# Nanobody mutations against holo-[acyl-carrier-protein] synthase

The target was bacterial holo-[acyl-carrier-protein] synthase.

Target sequence: MLGCDIIEIERIEKSILKFGDNFLKHILSDNEIVLYNKRGKKAEFAAGRFAAKEAVSKALGTGIGIDYRFTDIEILPNEHGKPYVYLKSQKKENIEISISHSRMNAVAVCIIKEAE

Starting nanobody, numbered sequentially like the target: DVQLVESGGGLVQPGGSLRLSCAASGRTYSNSVMGWFRQAPGKEREFVVAISWSGRTLDAVSLEGRFTISRDNAKNTVYLQINSLRPEDTAVYYCASVDIDVSSSRLFRELAFYWGQGTLVTVSS

Modelled complex:
């Protein structure tokens, strides 16, 4: 299963500037907010996470369940910086995510691999 | 920044139809998502429907096809056509907007920070 999303970083930046933590808490989990702060509060980080979670949601479709919040999808790196997907704090190793940025956009692609 | 003004509410008999309008003024970005909520007397506000800039519908409630959303991007206006009105459709209908292109009704509900004043729809026999 495949999902992708692209978002203008400027839109995320303007939402952060206008709404602050009220916006961020709906986009980023508590663990991701820690990373966001540690990495300099960059709109690119928030935009990348937004795109990644949209891609995961699209790839899962109705399989994610009707009661999942956007922040129930977490993208957290391991010690080597590789992003892993967590759903309600459960690591999902069959879900692969890749995030890229240009100056203006963040894009993410999600692939859900079949269990062997 | 963005002001949303609803219109088109009123008193109507069961089986009738209404078309609600929501005009956005002020700064509105392309790819905004706009939609409708309603709040019946004594009930919590509930999501009805939303539409993306490109015209894609975000649906969270089965309303038996009686509610149709559309938008005119040149006028920054969104419309809600309500057909076959029933007494249980009596509510204040609110327009809401999200400045980013969210793909799910859940995220739309979570990020809807811009709201209109509401327009009352009363359906009575």
């Amino acid at each position: 299963m495949l999902g992708c999303d692209i978002i203008e970083i400027e839109r995320i930046e303007k939402s952060i500037l206008k709404f602050g933590d009220n916006f961020l808490k709906h986009i980023l989990s508590d663990n991701e907010i820690v990373l966001y702060n540690k990495r300099g509060k960059k709109a690119e980080f928030a935009a990348g996470r937004f795109a990644a979670k949209e891609a995961v949601s699209k790839a899962l479709g109705t399989g994610i369940g009707i009661d999942y919040r956007f922040t129930d999808i977490e993208i957290l790196p391991n010690e080597h910086g590789k992003p892993y997907v967590y759903l309600k704090s459960q690591k999902k190793e069959n879900i692969e995510i890749s995030i890229s940025h240009s100056r203006m956009n963040a894009v993410a692609v999600c692939i859900i691999k079949e269990a062997e | 920044d963005v002001q949303l003004v609803e219109s088109g509410g009123g008193l109507v008999q069961p089986g009738g139809s209404l078309r609600l309008s929501c005009a956005a003024s002020g700064r509105t970005y392309s790819n905004s998502v706009m939609g409708w909520f309603r709040q019946a007397p004594g009930k919590e506000r509930e999501f009805v429907v939303a539409i993306s800039w490109s015209g894609r519908t975000l649906d969270a409630v089965s309303l038996e096809g009686r509610f149709t959303i559309s938008r005119d991007n040149a006028k920054n206006t969104v419309y809600l056509q309500i057909n076959s009105l029933r007494p249980e459709d009596t509510a204040v209908y609110y327009c809401a907007s999200v400045d980013i292109d969210v793909s799910s009704s859940r995220l739309f509900r979570e990020l809807a920070f811009y709201w209109g004043q509401g327009t009352l729809v009363t359906v009575s026999s």

All structures and binding effects here were predicted by computation, not measured in a laboratory.

## Y29D + L111D + F113W + Y114I

In the binder's CDR1, Y29 grazed target R11. In CDR3, L111 packed against target F23, H26 and I27, F113 against F19, N22 and F23, and Y114 against K18 and F19, with a hydrogen bond to K18. Taken as a set, the mutations appeared to strongly disfavor predicted binding. The mutant had no reliable pose. Burying a charge at 111 may have been costly, but no mutation could be singled out.

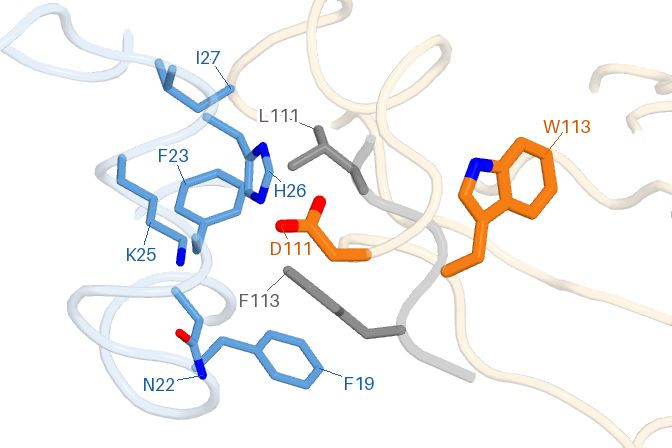
F113W and L111D overlaid on the parent pose near target F19, F23, H26 and I27, with old side chains gray, new ones orange and target residues blue. Only one of the repeated predictions is pictured each time, with dashes for its possible hydrogen bonds; the discussion ignores those that don't recur across predictions.

## I100F

I100 in CDR3 lay against target F23 and F50. The predicted binding call for I100F was a gain. The ring kept those partners and reached target I7, R11 and I12, probably filling a largely hydrophobic pocket more completely. This mutant became the parent sequence.

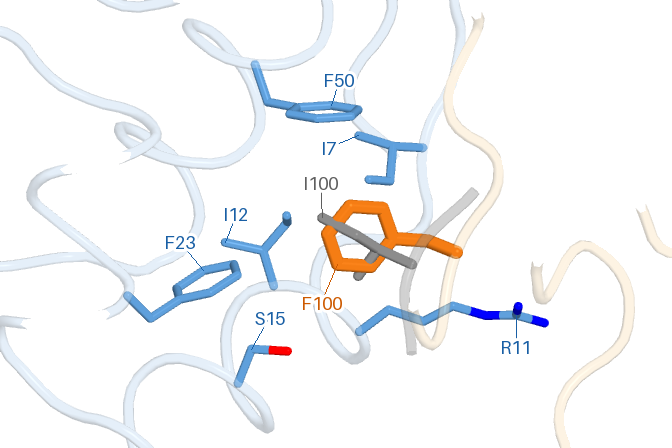
I100F with target I7, R11, I12, F23 and F50.

## L111W

L111 in CDR3 now rested on target H26, I27 and F50. Binding was modelled for L111W, which hurt it severely. No dependable pose emerged, suggesting that the site had too little room for an indole.

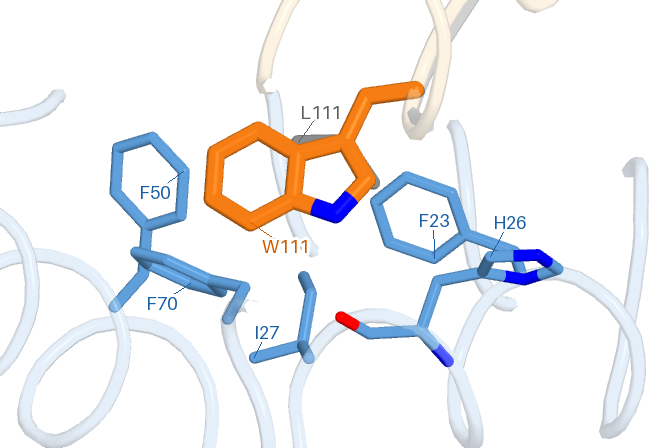
L111W overlaid on the parent pose near target H26, I27 and F50.

## Y29E

Y29 in CDR1 touched target R11 and K14 and hydrogen-bonded to K14. The predicted interaction between the target and the Y29E mutant was essentially unaffected. Glutamate made no lasting contact, and binder R27 no longer sat near the like charge of target K14. The lost contacts may have mattered little, or been offset by reduced repulsion. The parent sequence stayed.

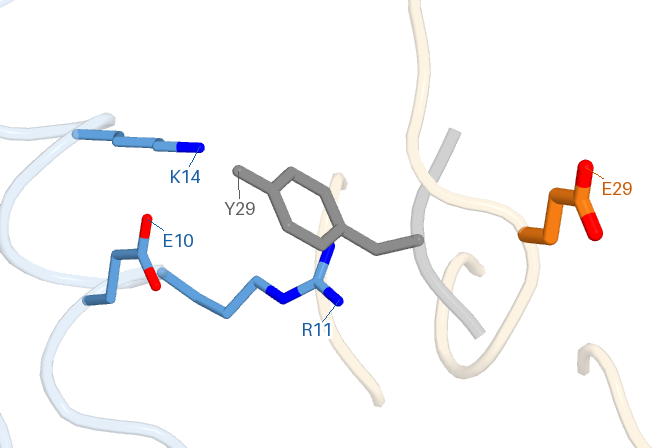
Y29E with target E10, R11 and K14.

## F113W

F113 in CDR3 lay across target F19, N22, F23 and H26. Following F113W, the binder was expected to bind less tightly than the parent sequence. Tryptophan lost H26, although binder R106 and L111 picked up packing on target R69 and F23, respectively. The larger ring probably fitted this helical surface less well.

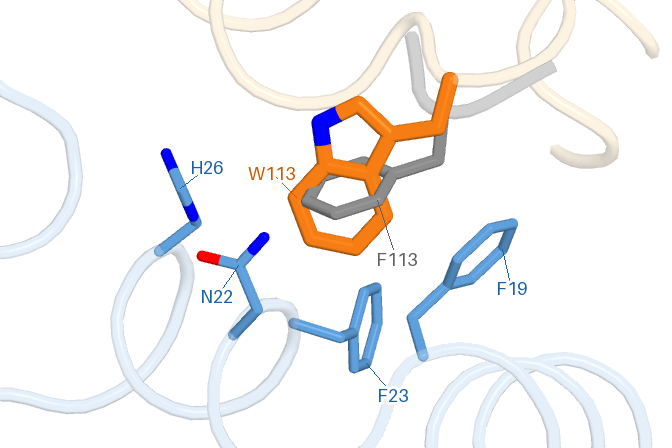
F113W with target F19, N22, F23 and H26.

## E110D

E110 in CDR3 hydrogen-bonded to the backbone of target F70. Taken on its own, E110D appeared to favor predicted binding. Aspartate lay against target H26 instead, while binder L111 gained target F23 and binder L107 lost target E54. The shorter side chain may have let the loop settle better. E110D joined I100F in the parent sequence.

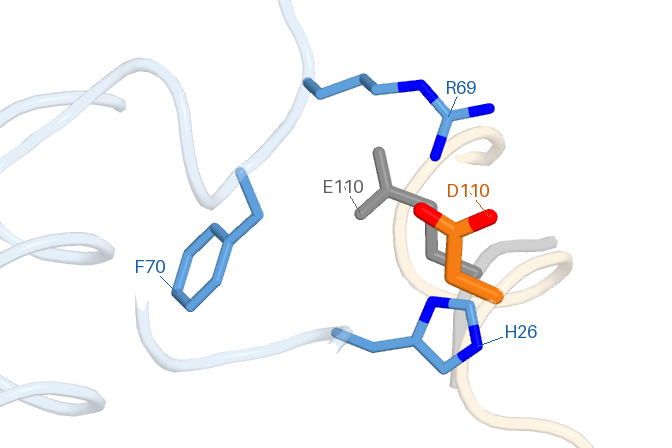
E110D with target H26, R69 and F70.

## N31D

N31 in CDR1 only brushed target R11. The computed binding call for N31D was a large loss. Aspartate formed a salt bridge with R11, and binder S103 and L107 gained packing, while binder D1 lost its packing on target K18. These contacts did not explain so large a drop.

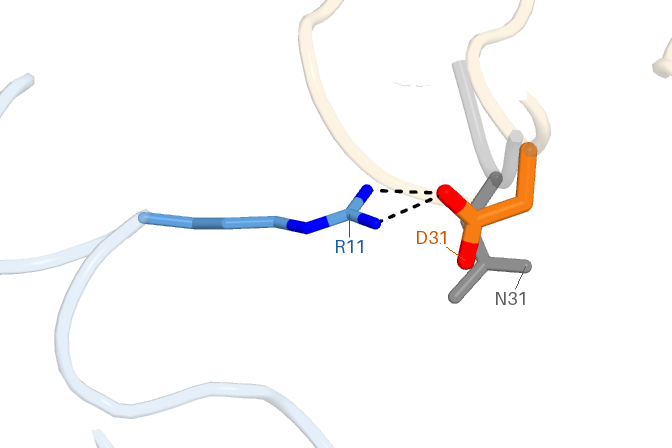
N31D with target R11.

## L107G

L107 in CDR3 packed against target F50 and F70. Binding was modelled for L107G, which hurt it. Glycine only skimmed target E54 and F70, and the pose shifted. Binder S103 found hydrogen bonds to target D5 and K58, but binder Y29 and D99 lost theirs to target K14 and R11. In this parent sequence, leucine probably helped seat the loop.

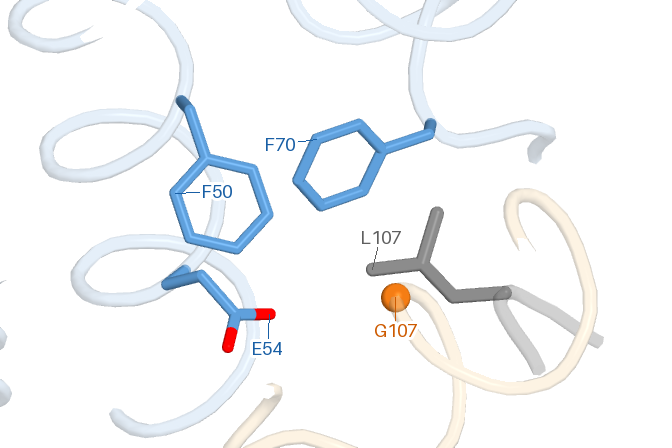
L107G with target F50, E54 and F70.

## N31Q

N31 in CDR1 still made only glancing contact with target R11. The predicted interaction between the target and the N31Q mutant was about the same as the parent's. Glutamine touched R11 just as lightly and was not kept. The position seemed to tolerate a longer neutral amide better than an acid.

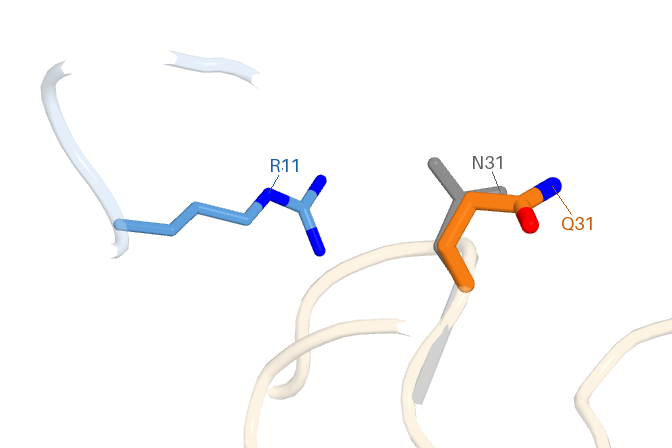
N31Q with target R11.

## S30E + S103N + L107Y + F113E

S30 in CDR1 grazed target R11. In CDR3, S103 hydrogen-bonded to target E54, L107 packed on F50 and F70, and F113 covered F19, N22 and F23. Following these mutations, the binder was expected to bind far less tightly, and it had no credible pose. Putting a charge against aromatic rings at 113 was one plausible cause among several.

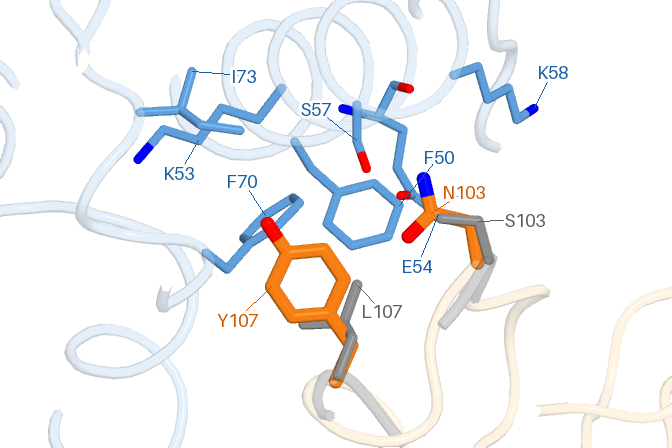
L107Y and S103N overlaid on the parent pose near target F50, E54, K58 and F70.

## S30W

S30 in CDR1 sat at the fringe of target R11. Taken on its own, S30W appeared to disfavor predicted binding. Tryptophan made equally little contact, though binder R27 gained packing on target K14. The added bulk found no pocket, but the contacts left the loss unexplained.

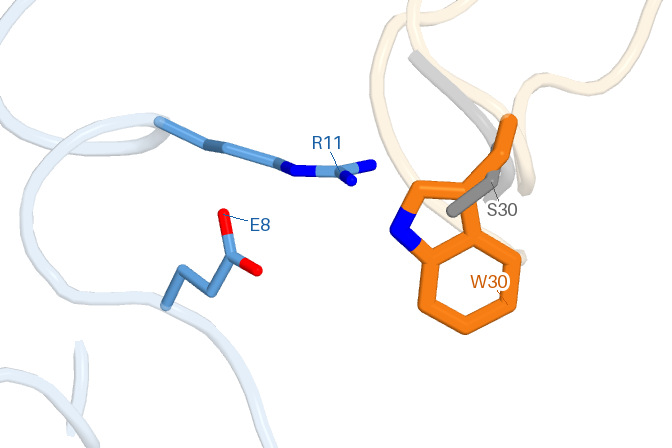
S30W with target E8 and R11.

## Y29L + F100Y + R106L + Y114S

Y29 in CDR1 touched target R11 and hydrogen-bonded to K14. In CDR3, F100 occupied the pocket around target F23 and F50, R106 sat near the like charge of R69, and Y114 lay on K18 and F19. The predicted binding call for the combination was a heavy loss. No trustworthy pose was found, and the simultaneous changes obscured the cause.

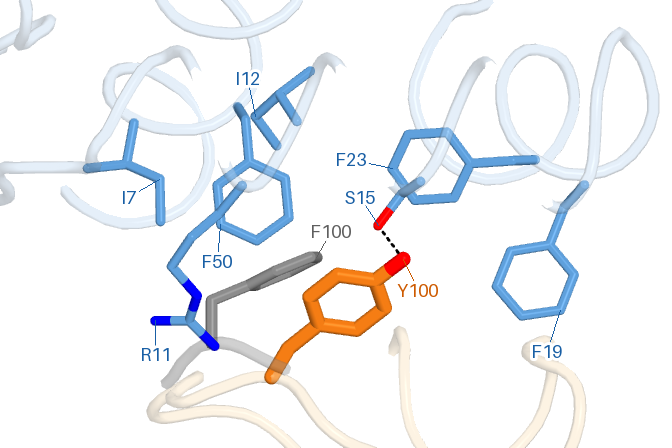
F100Y with target I7, I12, F19, F23 and F50.

## Y114H

Y114 in CDR3 rested against target K18 and F19. Binding was modelled for Y114H, which hurt it. Histidine held only F19, although binder N31 gained a hydrogen bond to target R11. The smaller, more polar ring probably covered the lysine's aliphatic stem poorly.

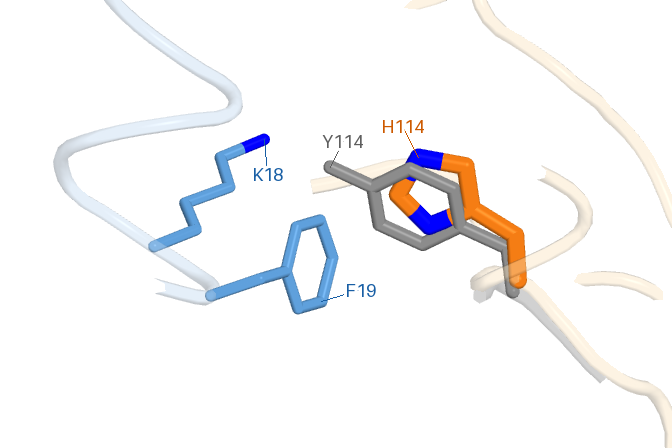
Y114H with target K18 and F19.

## V33A + V98P + R106Y + L107G

V33 in CDR1 and V98 in CDR3 had no persistent target contacts. Also in CDR3, R106 lay near the positive charge of target R69, and L107 packed on F50 and F70. The predicted interaction between the target and this mutant benefited.

Y106 hydrogen-bonded to target S57 and packed against I64, Y68, F70 and I73. A33 stayed out of contact, while P98 and G107 grazed target S15 and F70, respectively. Binder Y29 traded its hydrogen bond to target K14 for one to E10. Replacing a repelled charge with a well-packed ring may have helped, and glycine, unfavorable alone, may have made room for it. Neither idea was tested in isolation, and all four mutations entered the parent sequence.

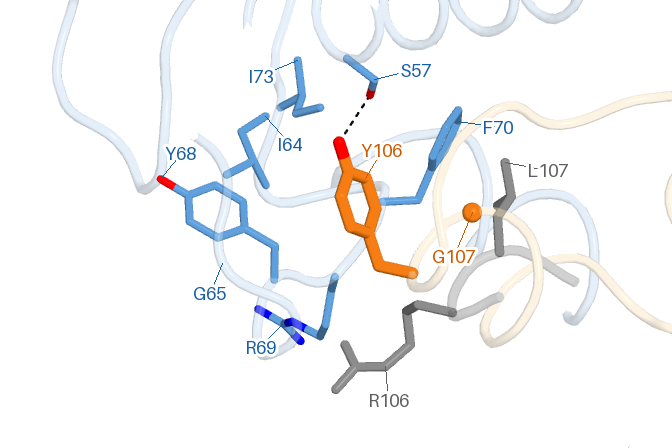
R106Y and L107G with target S57, I64, Y68, R69, F70 and I73.

## Y29F + F100I + Y106R + D110E

Y29 in CDR1 touched target E8, E10 and R11. In CDR3, F100 occupied its pocket, Y106 nestled between target S57 and F70, and D110 touched R69 and hydrogen-bonded to the F70 backbone. Following these mutations, the binder was expected to bind less tightly.

F29 had no stable contact, I100 lost target F23, and R106 touched only target R69, while E110 kept the backbone bond. Reduced aromatic packing was a likely contributor, though the effects could not be separated.

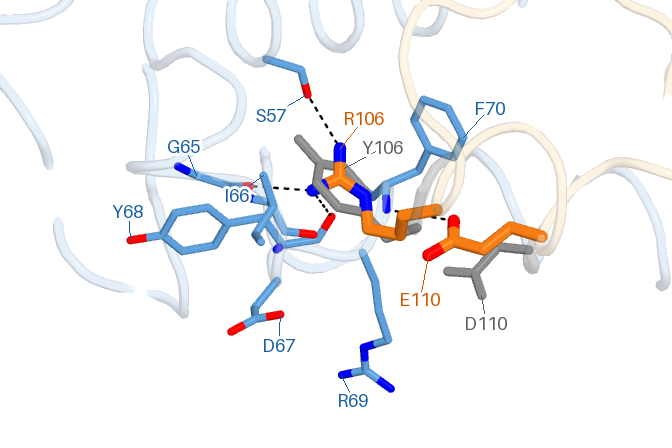
Y106R and D110E with target S57, Y68, R69 and F70.

## F100Y

F100 in CDR3 was surrounded by target I7, I12, F23 and F50. Taken on its own, F100Y appeared to sharply disfavor predicted binding, leaving no reliable pose. The hydroxyl probably lacked space or a polar partner in this pocket. It might also have accounted for the loss in the earlier combination containing F100Y.

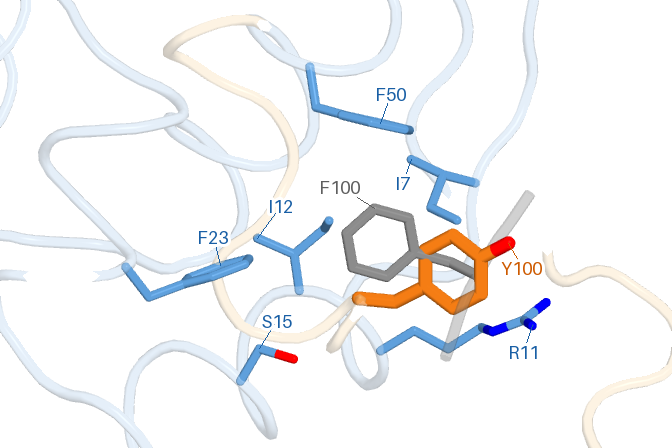
F100Y overlaid on the parent pose near target I7, I12, F23 and F50.

## S32D

S32 in CDR1 brushed target R11. The computed binding call for S32D was no real change. Aspartate remained peripheral and formed no salt bridge. Binder T28 gained a hydrogen bond to target K14 and binder F100 touched target R11, apparently to little effect. The parent sequence stayed.

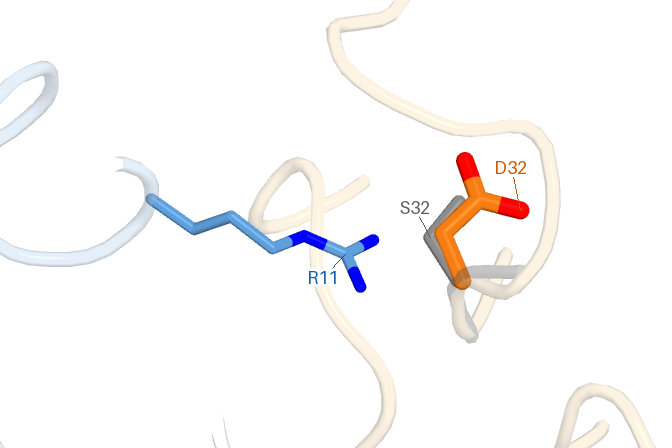
S32D with target R11.

## Y114F

Y114 in CDR3 packed against target K18 and F19. Binding was modelled for Y114F, which neither helped nor hurt it appreciably, and the mutation was not kept. Phenylalanine retained both contacts, although binder D99 lost its salt bridge with target K14. Alongside Y114H, this suggested that the six-membered ring mattered more than the hydroxyl.

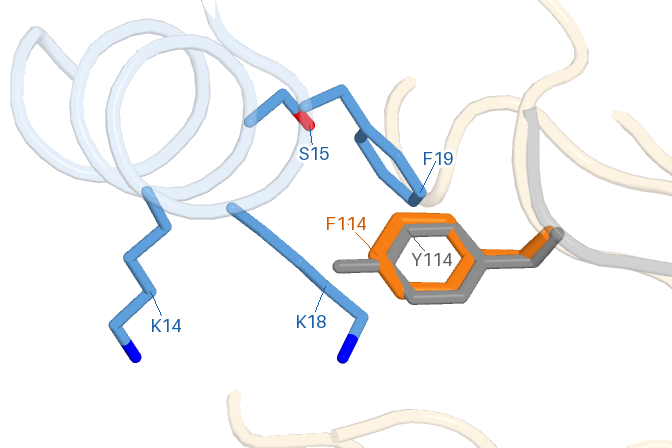
Y114F with target K18 and F19.

## Final design and target preferences

The best design carried V33A + V98P + I100F + R106Y + L107G + E110D. It had a confidently modelled interface and was predicted to bind far better than the starting nanobody.

Final sequence: DVQLVESGGGLVQPGGSLRLSCAASGRTYSNSAMGWFRQAPGKEREFVVAISWSGRTLDAVSLEGRFTISRDNAKNTVYLQINSLRPEDTAVYYCASPDFDVSSSYGFRDLAFYWGQGTLVTVSS

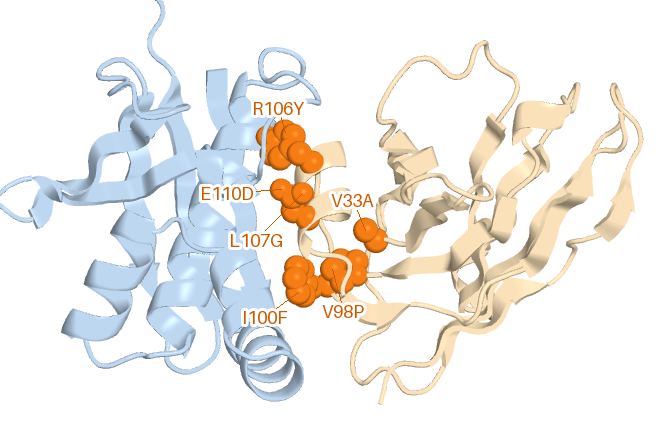
The final complex, with the target pale blue, the binder pale orange and side chains that differ from the start as orange spheres.

The predictions favored a closely fitted, hydrophobic CDR3 against the target's helices. Binder position 100 did best with phenylalanine, in the pocket of target I7, I12, F23 and F50. Leucine suited 111, phenylalanine suited 113, and either tyrosine or phenylalanine served at 114, together covering target K18, F19, F23, H26 and I27. Tyrosine at 106 reached target S57 and the loop holding I64 and Y68, though it was favored only as part of a set that included G107. Aspartate was preferred to glutamate at 110. Around this core, binder S103 hydrogen-bonded to target E54, binder N31 and D99 to target R11, and binder R109 to the target loop's backbone.

The predictions argued against a hydroxyl on the ring at 100, tryptophan at 30, 111 or 113, histidine at 114, and glycine at 107 by itself. Acids placed in CDR1 near target R11 brought no predicted gain, and aspartate at 31 was strongly disfavored despite its salt bridge.